# Designing a minibinder for a ribonuclease P protein

How can a small helical protein grip a surface that mixes positive charge with nonpolar patches? Lysines and arginines invite acidic partners, while the hydrocarbon between them invites close packing. This is the problem posed by the ribonuclease P protein component from Candidatus Magasanikbacteria.

Target sequence: MLKKTHRLRKSKDYKRLVQNSRSYRFGALSVRVKPNQKNITRVGVVAGIAISKKAVVRNRVRRQLQEIMRLFLKEEKVRQGFDIMVRPDARAISLSYDKLRETLGNILQKVGVYAN

Starting binder, 76 residues: DELVDIFEEIAQENDDNLDAYVEFLQYYEDGELTEEEFYDILRFILRSARSEDEYRALRRLVRRAVRAFRRYLRSQ

The predicted pose of the binder on its target:
Amino acid sequence: MLKKTHRLRKSKDYKRLVQNSRSYRFGALSVRVKPNQKNITRVGVVAGIAISKKAVVRNRVRRQLQEIMRLFLKEEKVRQGFDIMVRPDARAISLSYDKLRETLGNILQKVGVYAN
Amino acid sequence: DELVDIFEEIAQENDDNLDAYVEFLQYYEDGELTEEEFYDILRFILRSARSEDEYRALRRLVRRAVRAFRRYLRSQ
């Protein structure tokens, strides 16, 4: 589970992100990213109607992406100072954990927040 | 903004409601929120209720959202 300090939780933070960032899509995932004025990266995974009407399915994919982001942050593979929103679509249901991790890493690299 | 404020109140209930709020915002801010999408989001919110107390609270907010959306449509 993501540490509280690394979680994007407040509705107003999501509002600011949606209003002030572009959505970048790579395969089954899209991402919004915005620099924050903090020295820490915060992450939110949004799994809505677009992924499945079944709560158990949405929760599984949400938890997989949260765990991938937790590991990326722990391993210092993501730059600090960003608010990041990750949104899966329905195609994410059929992807293995390794494919989700690869896809998420690729999109984060594309938007410039992945540190090698 | 009356619709945004109502959906912010809805977002307080659980993770599904926060997800619904963000989905609404993306359509709304892009100017692409259709009536069909709006009602799909509201049905999703009501189905996410995990107790009768939560359902009643969400139902009241949903009613307010419908009235606000109808005013929004008339102003377009």

All structures and binding outcomes here are computational predictions, and none has been measured.

The binder's second helix lies across target residues Y14, V18, V46 and M85, with the target's R32, R58, R62 and R87 around it. The first helix meets the target's K15, and the third reaches its loop residue I49. Each variant is built on, and compared with, the best design so far.

## The second helix and its neighbors

What does Y to F at position 21 do? The calculation disfavors it. In the second helix, binder Y21 rests against target S11, and F21 keeps that contact while adding target K15. Binder E8 also gains a hydrogen bond to target S11. These gains do not explain the result.

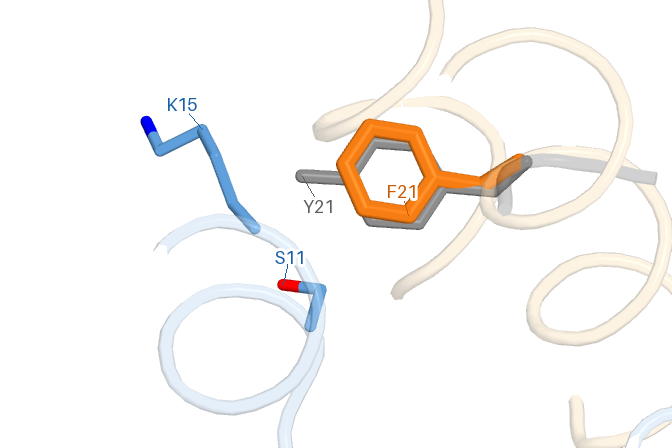
Y to F at position 21 beside target S11 and K15, with the old side chain gray, the new one orange and target residues blue. These views use one predicted model apiece and draw its polar contacts as dashes; the text follows the consensus of the predictions, so the two can differ.

What about L to I at position 18, D to V at position 19 and E to D at position 29? Computed binding falls sharply, and the binder cannot be placed reliably. Originally, binder L18 sits against target S11 and Y14, and binder E29 hydrogen-bonds to target Q19. Binder D19 pairs with target R62 and bonds to the backbone of target A47. A valine side chain can do neither, a plausible cost, though all three mutations may contribute.

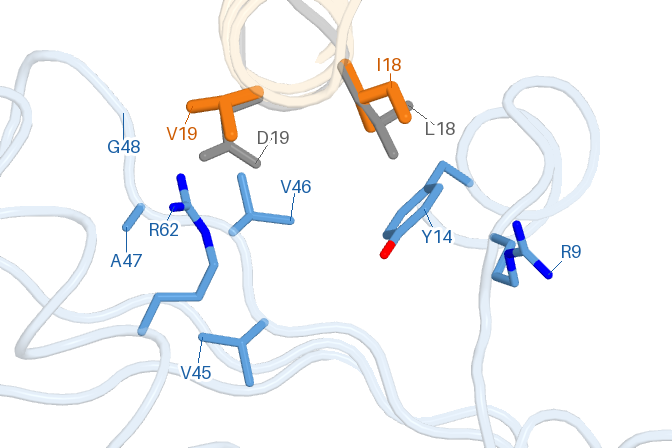
D to V at position 19 and L to I at position 18, overlaid on the earlier pose near target Y14, A47 and R62.

How do E to K at position 8, D to E at position 16 and R to Q at position 47 fare? They are strongly disfavored by the calculation, which finds no dependable arrangement. Before mutation, binder E8 forms a salt bridge with target K15, binder D16 pairs with target R58 and R62, and binder R47 only grazes target K53. A lysine facing K15 could turn attraction into repulsion, but that mutation is not tested alone.

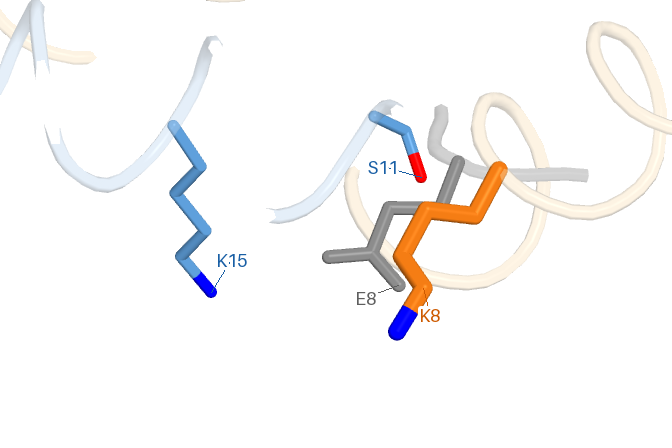
E to K at position 8, with target S11 and K15.

What follows from Y to F at position 21, E to D at position 23 and Q to E at position 26? Computed binding goes up, and all three carry forward. Binder D23 keeps the hydrogen bond to the target's I49 backbone and adds a salt bridge with its R87. Binder E26 replaces a neutral hydrogen bond to target R32 with a salt bridge. Since F21 alone is disfavored, these two acids are the likelier source of the gain.

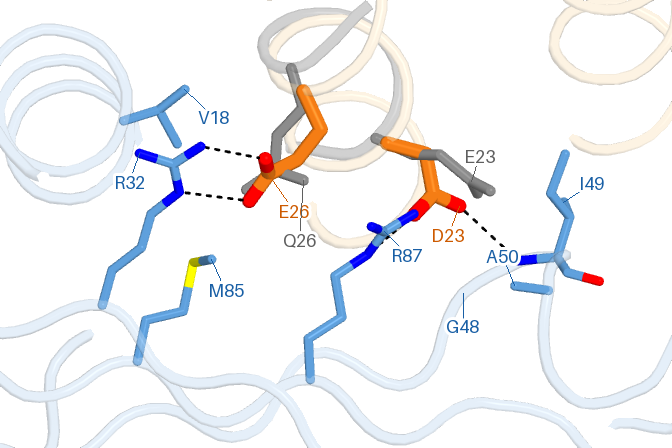
E to D at position 23 and Q to E at position 26, with target R32, I49 and R87.

## Facing the target's strands and loop

What happens with V to D at position 22, D to L at position 23 and D to Y at position 40? Computed binding drops steeply, leaving no trustworthy model of the complex. Binder V22 normally nestles among target Y14, V46 and M85, where burying a charge is probably costly. Leucine at 23 also cannot supply the aspartate's salt bridge or hydrogen bond. The original binder D40 only brushes target I49.

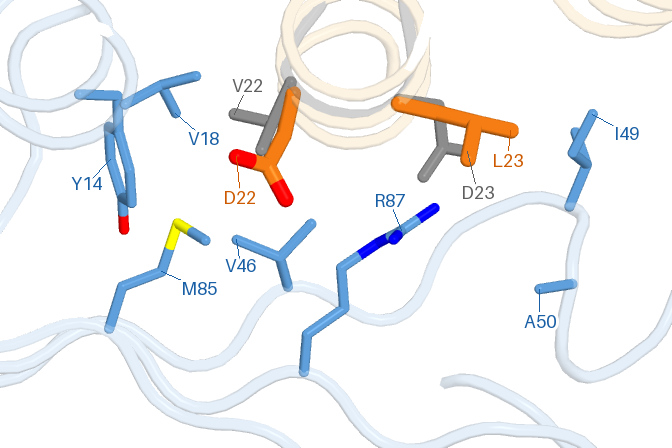
V to D at position 22 and D to L at position 23, overlaid on the earlier pose near target Y14, V46, M85 and R87.

And D to L at position 15, L to M at position 18 and D to Q at position 19? The calculation disfavors this variant by a wide margin. Binder L15 adds only a glancing contact with target R62, and M18 keeps the leucine's partners. Binder Q19 still touches target V46 but loses target A47 and the salt bridge to R62, again suggesting that this position needs its charge.

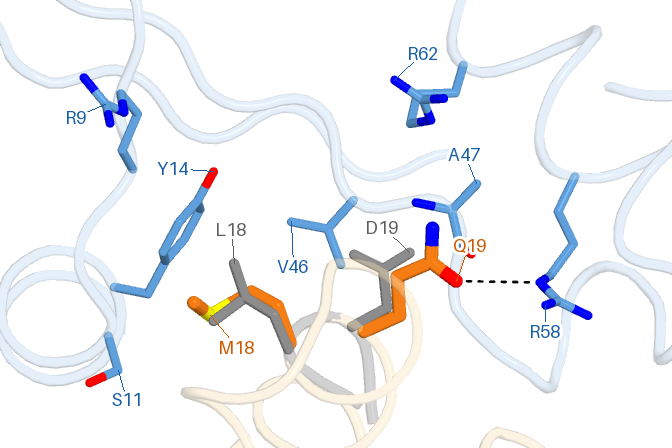
D to Q at position 19 and L to M at position 18, with target Y14, V46, A47 and R62.

Where do A to G at position 11, D to E at position 16 and D to P at position 23 lead? Computed binding goes down. Binder G11 gains a backbone hydrogen bond to target S11, but binder E16 loses the salt bridge with target R58. Binder P23 gives up the bonds to target I49 and R87. Glycine and proline also tend to destabilize helices, so several causes are possible.

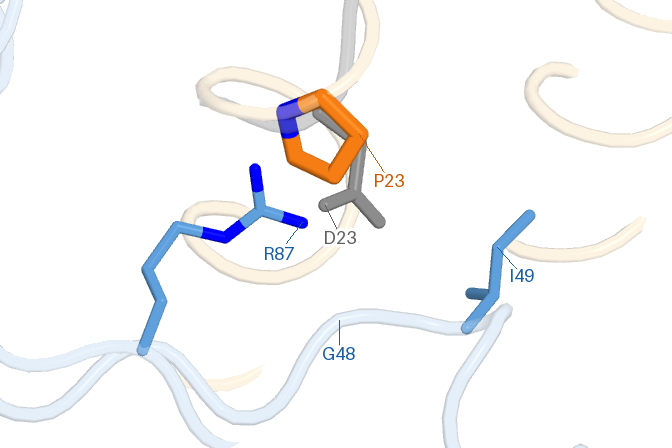
D to P at position 23, with target G48, I49 and R87.

What is the effect of L to A at position 18? This mutation is disfavored by the calculation. The binder's leucine covers target S11 and Y14, whereas alanine makes no lasting contact, and binder E8 loses its hydrogen bond to target S11. A methyl group seems too small to fill this space.

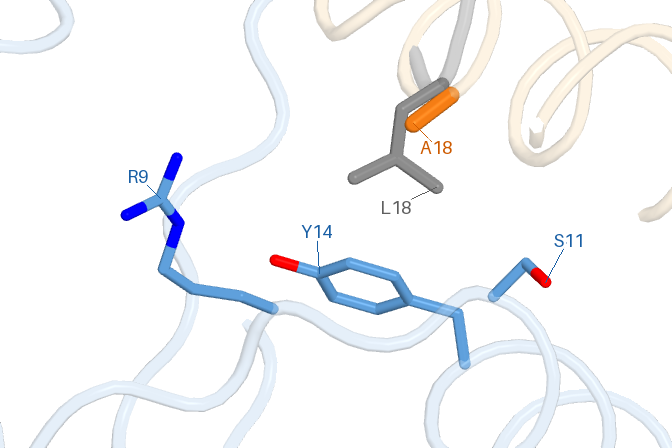
L to A at position 18, with target R9, S11 and Y14.

What comes of D to E at position 23, E to Q at position 26 and I to L at position 41? Computed binding goes down markedly. Binder E23 bonds to the target backbone at I49 and A50, and binder L41 sits more firmly against I49. Yet the salt bridges to target R87 and R32 both vanish, and the added contacts apparently cannot replace them.

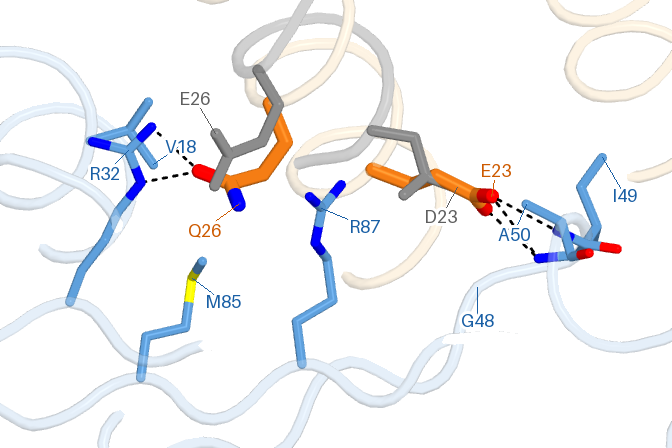
D to E at position 23 and E to Q at position 26, with target R32, I49, A50 and R87.

## The edges of the interface

How does E to K at position 37 fare? The calculation favors it, and it joins the best design so far. Neither side chain at this third-helix position makes sustained contact with the target. Binder E26 gains a second salt bridge, to target R87, so the effect may be indirect, but the contacts do not show how it arises.

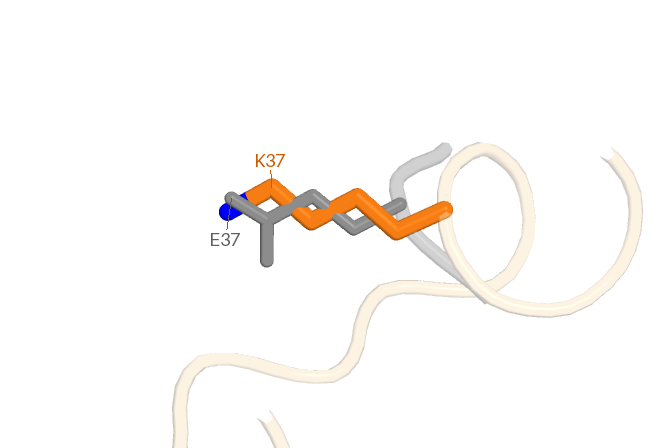
E to K at position 37, with no target residue close enough to draw.

What does E to M at position 29 bring? Computed binding declines. Near the end of the binder's second helix, glutamate both touches and hydrogen-bonds to target Q19. Methionine keeps only the touch, and the lost bond may account for the decline in this setting.

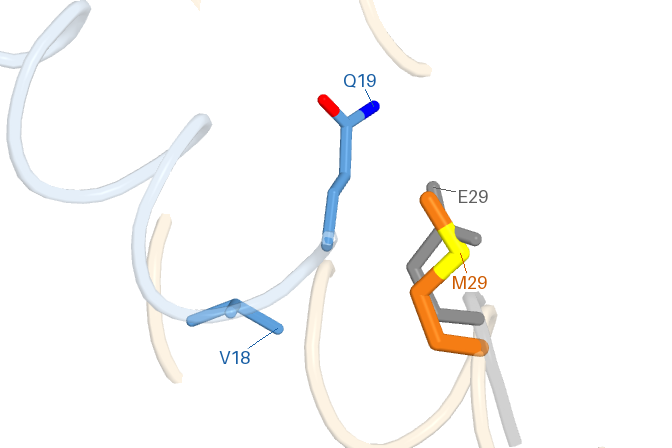
E to M at position 29, with target V18 and Q19.

And E to Y at position 29? The calculation strongly disfavors it and cannot settle on a placement for the binder. A rigid ring may fit poorly beside target Q19 where a flexible chain fits, though without a reliable structure this remains a guess.

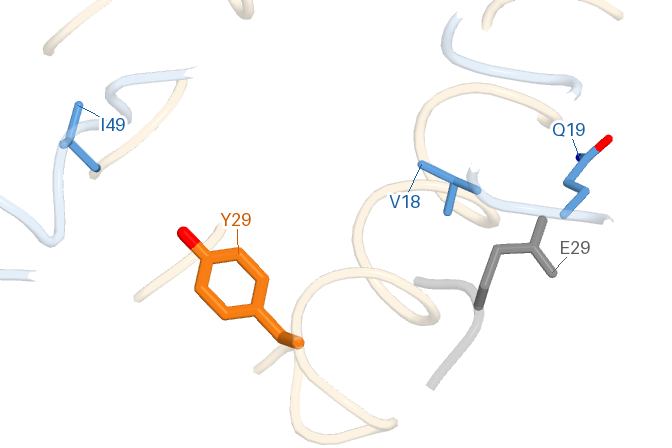
E to Y at position 29, overlaid on the earlier pose near target V18 and Q19.

What results from L to M at position 25, I to L at position 41 and L to V at position 58? Computed binding rises, and all three are kept. Binder M25 retains the leucine's contacts with target K15 and V18 and extends to target Q19. Binder L41 settles onto target I49, while binder position 58 stays clear of the target. Fuller nonpolar packing is a reasonable explanation, but no single mutation can be credited.

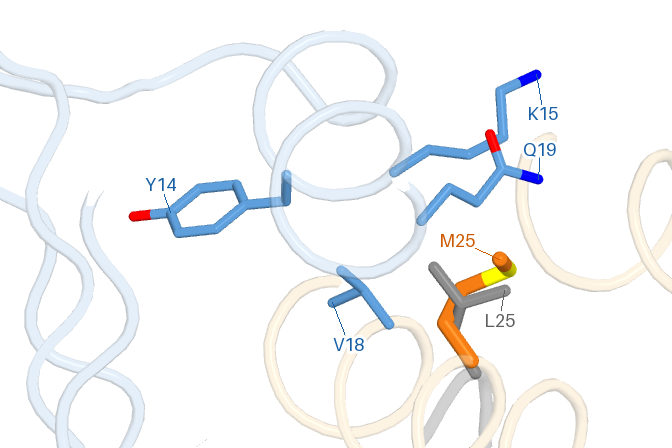
L to M at position 25, with target K15, V18 and Q19.

What about F to A at position 44? The variant is disfavored by the calculation. From the binder's third helix, the phenylalanine ring lies against target I49 and R58, whereas alanine scarcely reaches I49. Binder D16 also loses its salt bridge with target R58, so the ring may help hold that arginine in place.

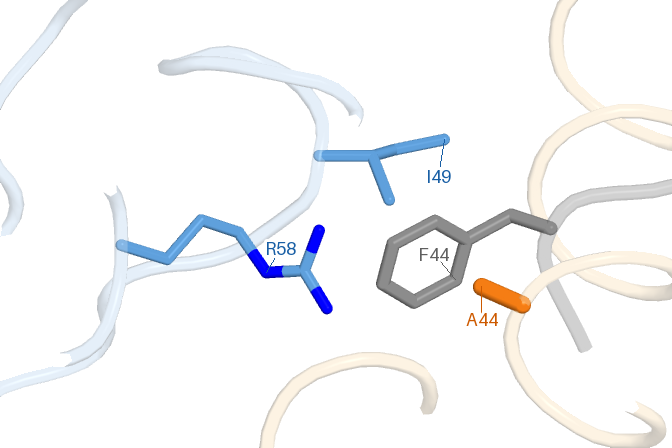
F to A at position 44, with target I49 and R58.

## Along the target's helix

What happens with D to E at position 23, M to L at position 25 and E to Q at position 26? Computed binding suffers a large drop. Binder L25 no longer reaches target Q19, and positions 23 and 26 lose their salt bridges to target R32 and R87. E23 keeps its negative charge yet misses R87, which suggests that side-chain length matters too.

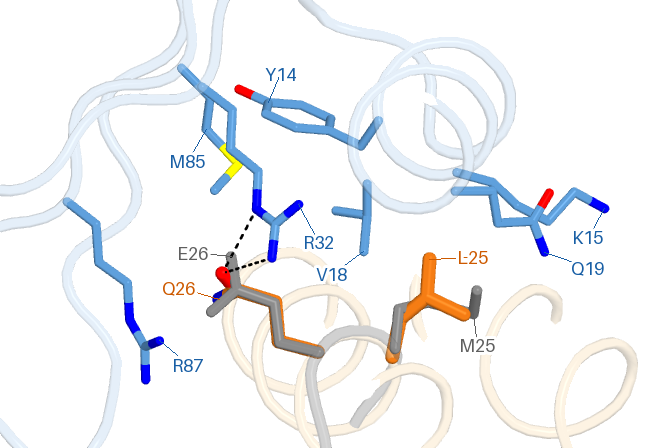
E to Q at position 26 and M to L at position 25, with target V18, Q19, R32 and R87.

How do E to M at position 29, D to S at position 30 and L to R at position 73 fare together? The calculation favors them, and they are retained. Binder M29 lies against target V18 and Q19 without the glutamate's hydrogen bond, and binder E26 loses its salt bridge to target R87. Binder positions 30 and 73 have no persistent target contact before or after. The contacts do not explain the gain. As M29 alone is disfavored on an earlier design, its value may depend on the surrounding sequence.

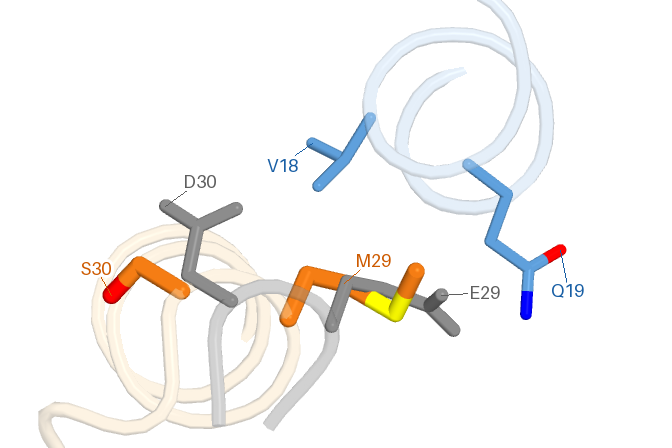
E to M at position 29 and D to S at position 30, with target V18 and Q19.

## What this target wants

That last variant is the best overall. The calculation favors it far above the starting design and models its interface with confidence.

Final binder: DELVDIFEEIAQENDDNLDAFVDFMEYYMSGELTEEKFYDLLRFILRSARSEDEYRAVRRLVRRAVRAFRRYRRSQ

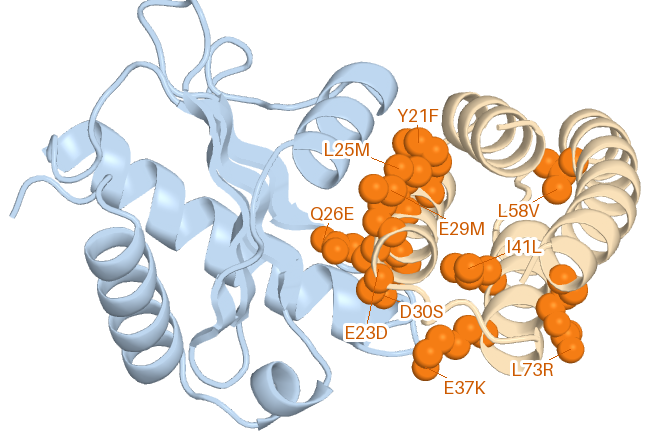
The final complex, with the target pale blue, the binder pale orange and side chains that differ from the start as orange spheres.

The predictions favor a nonpolar strip along the binder's second helix, bordered by well-placed acids. In the strip, binder L18 and V22 meet target Y14, while M25 and M29 cover target V18 and Q19. Binder L41 and F44 enclose target I49 from the third helix. Single mutations support the need for bulk at binder positions 18 and 44.

Among the acids, binder E8 pairs with target K15, D16 with R58, D19 with R62, D23 with R87 and E26 with R32. The evidence for these comes from combined mutations, and it most consistently favors a short aspartate at 23 together with a glutamate at 26.

The predictions argue against removing or reversing those charges, lengthening the aspartates, burying a charge at binder position 22, shrinking 18 or 44 to alanine, and placing tyrosine at 29.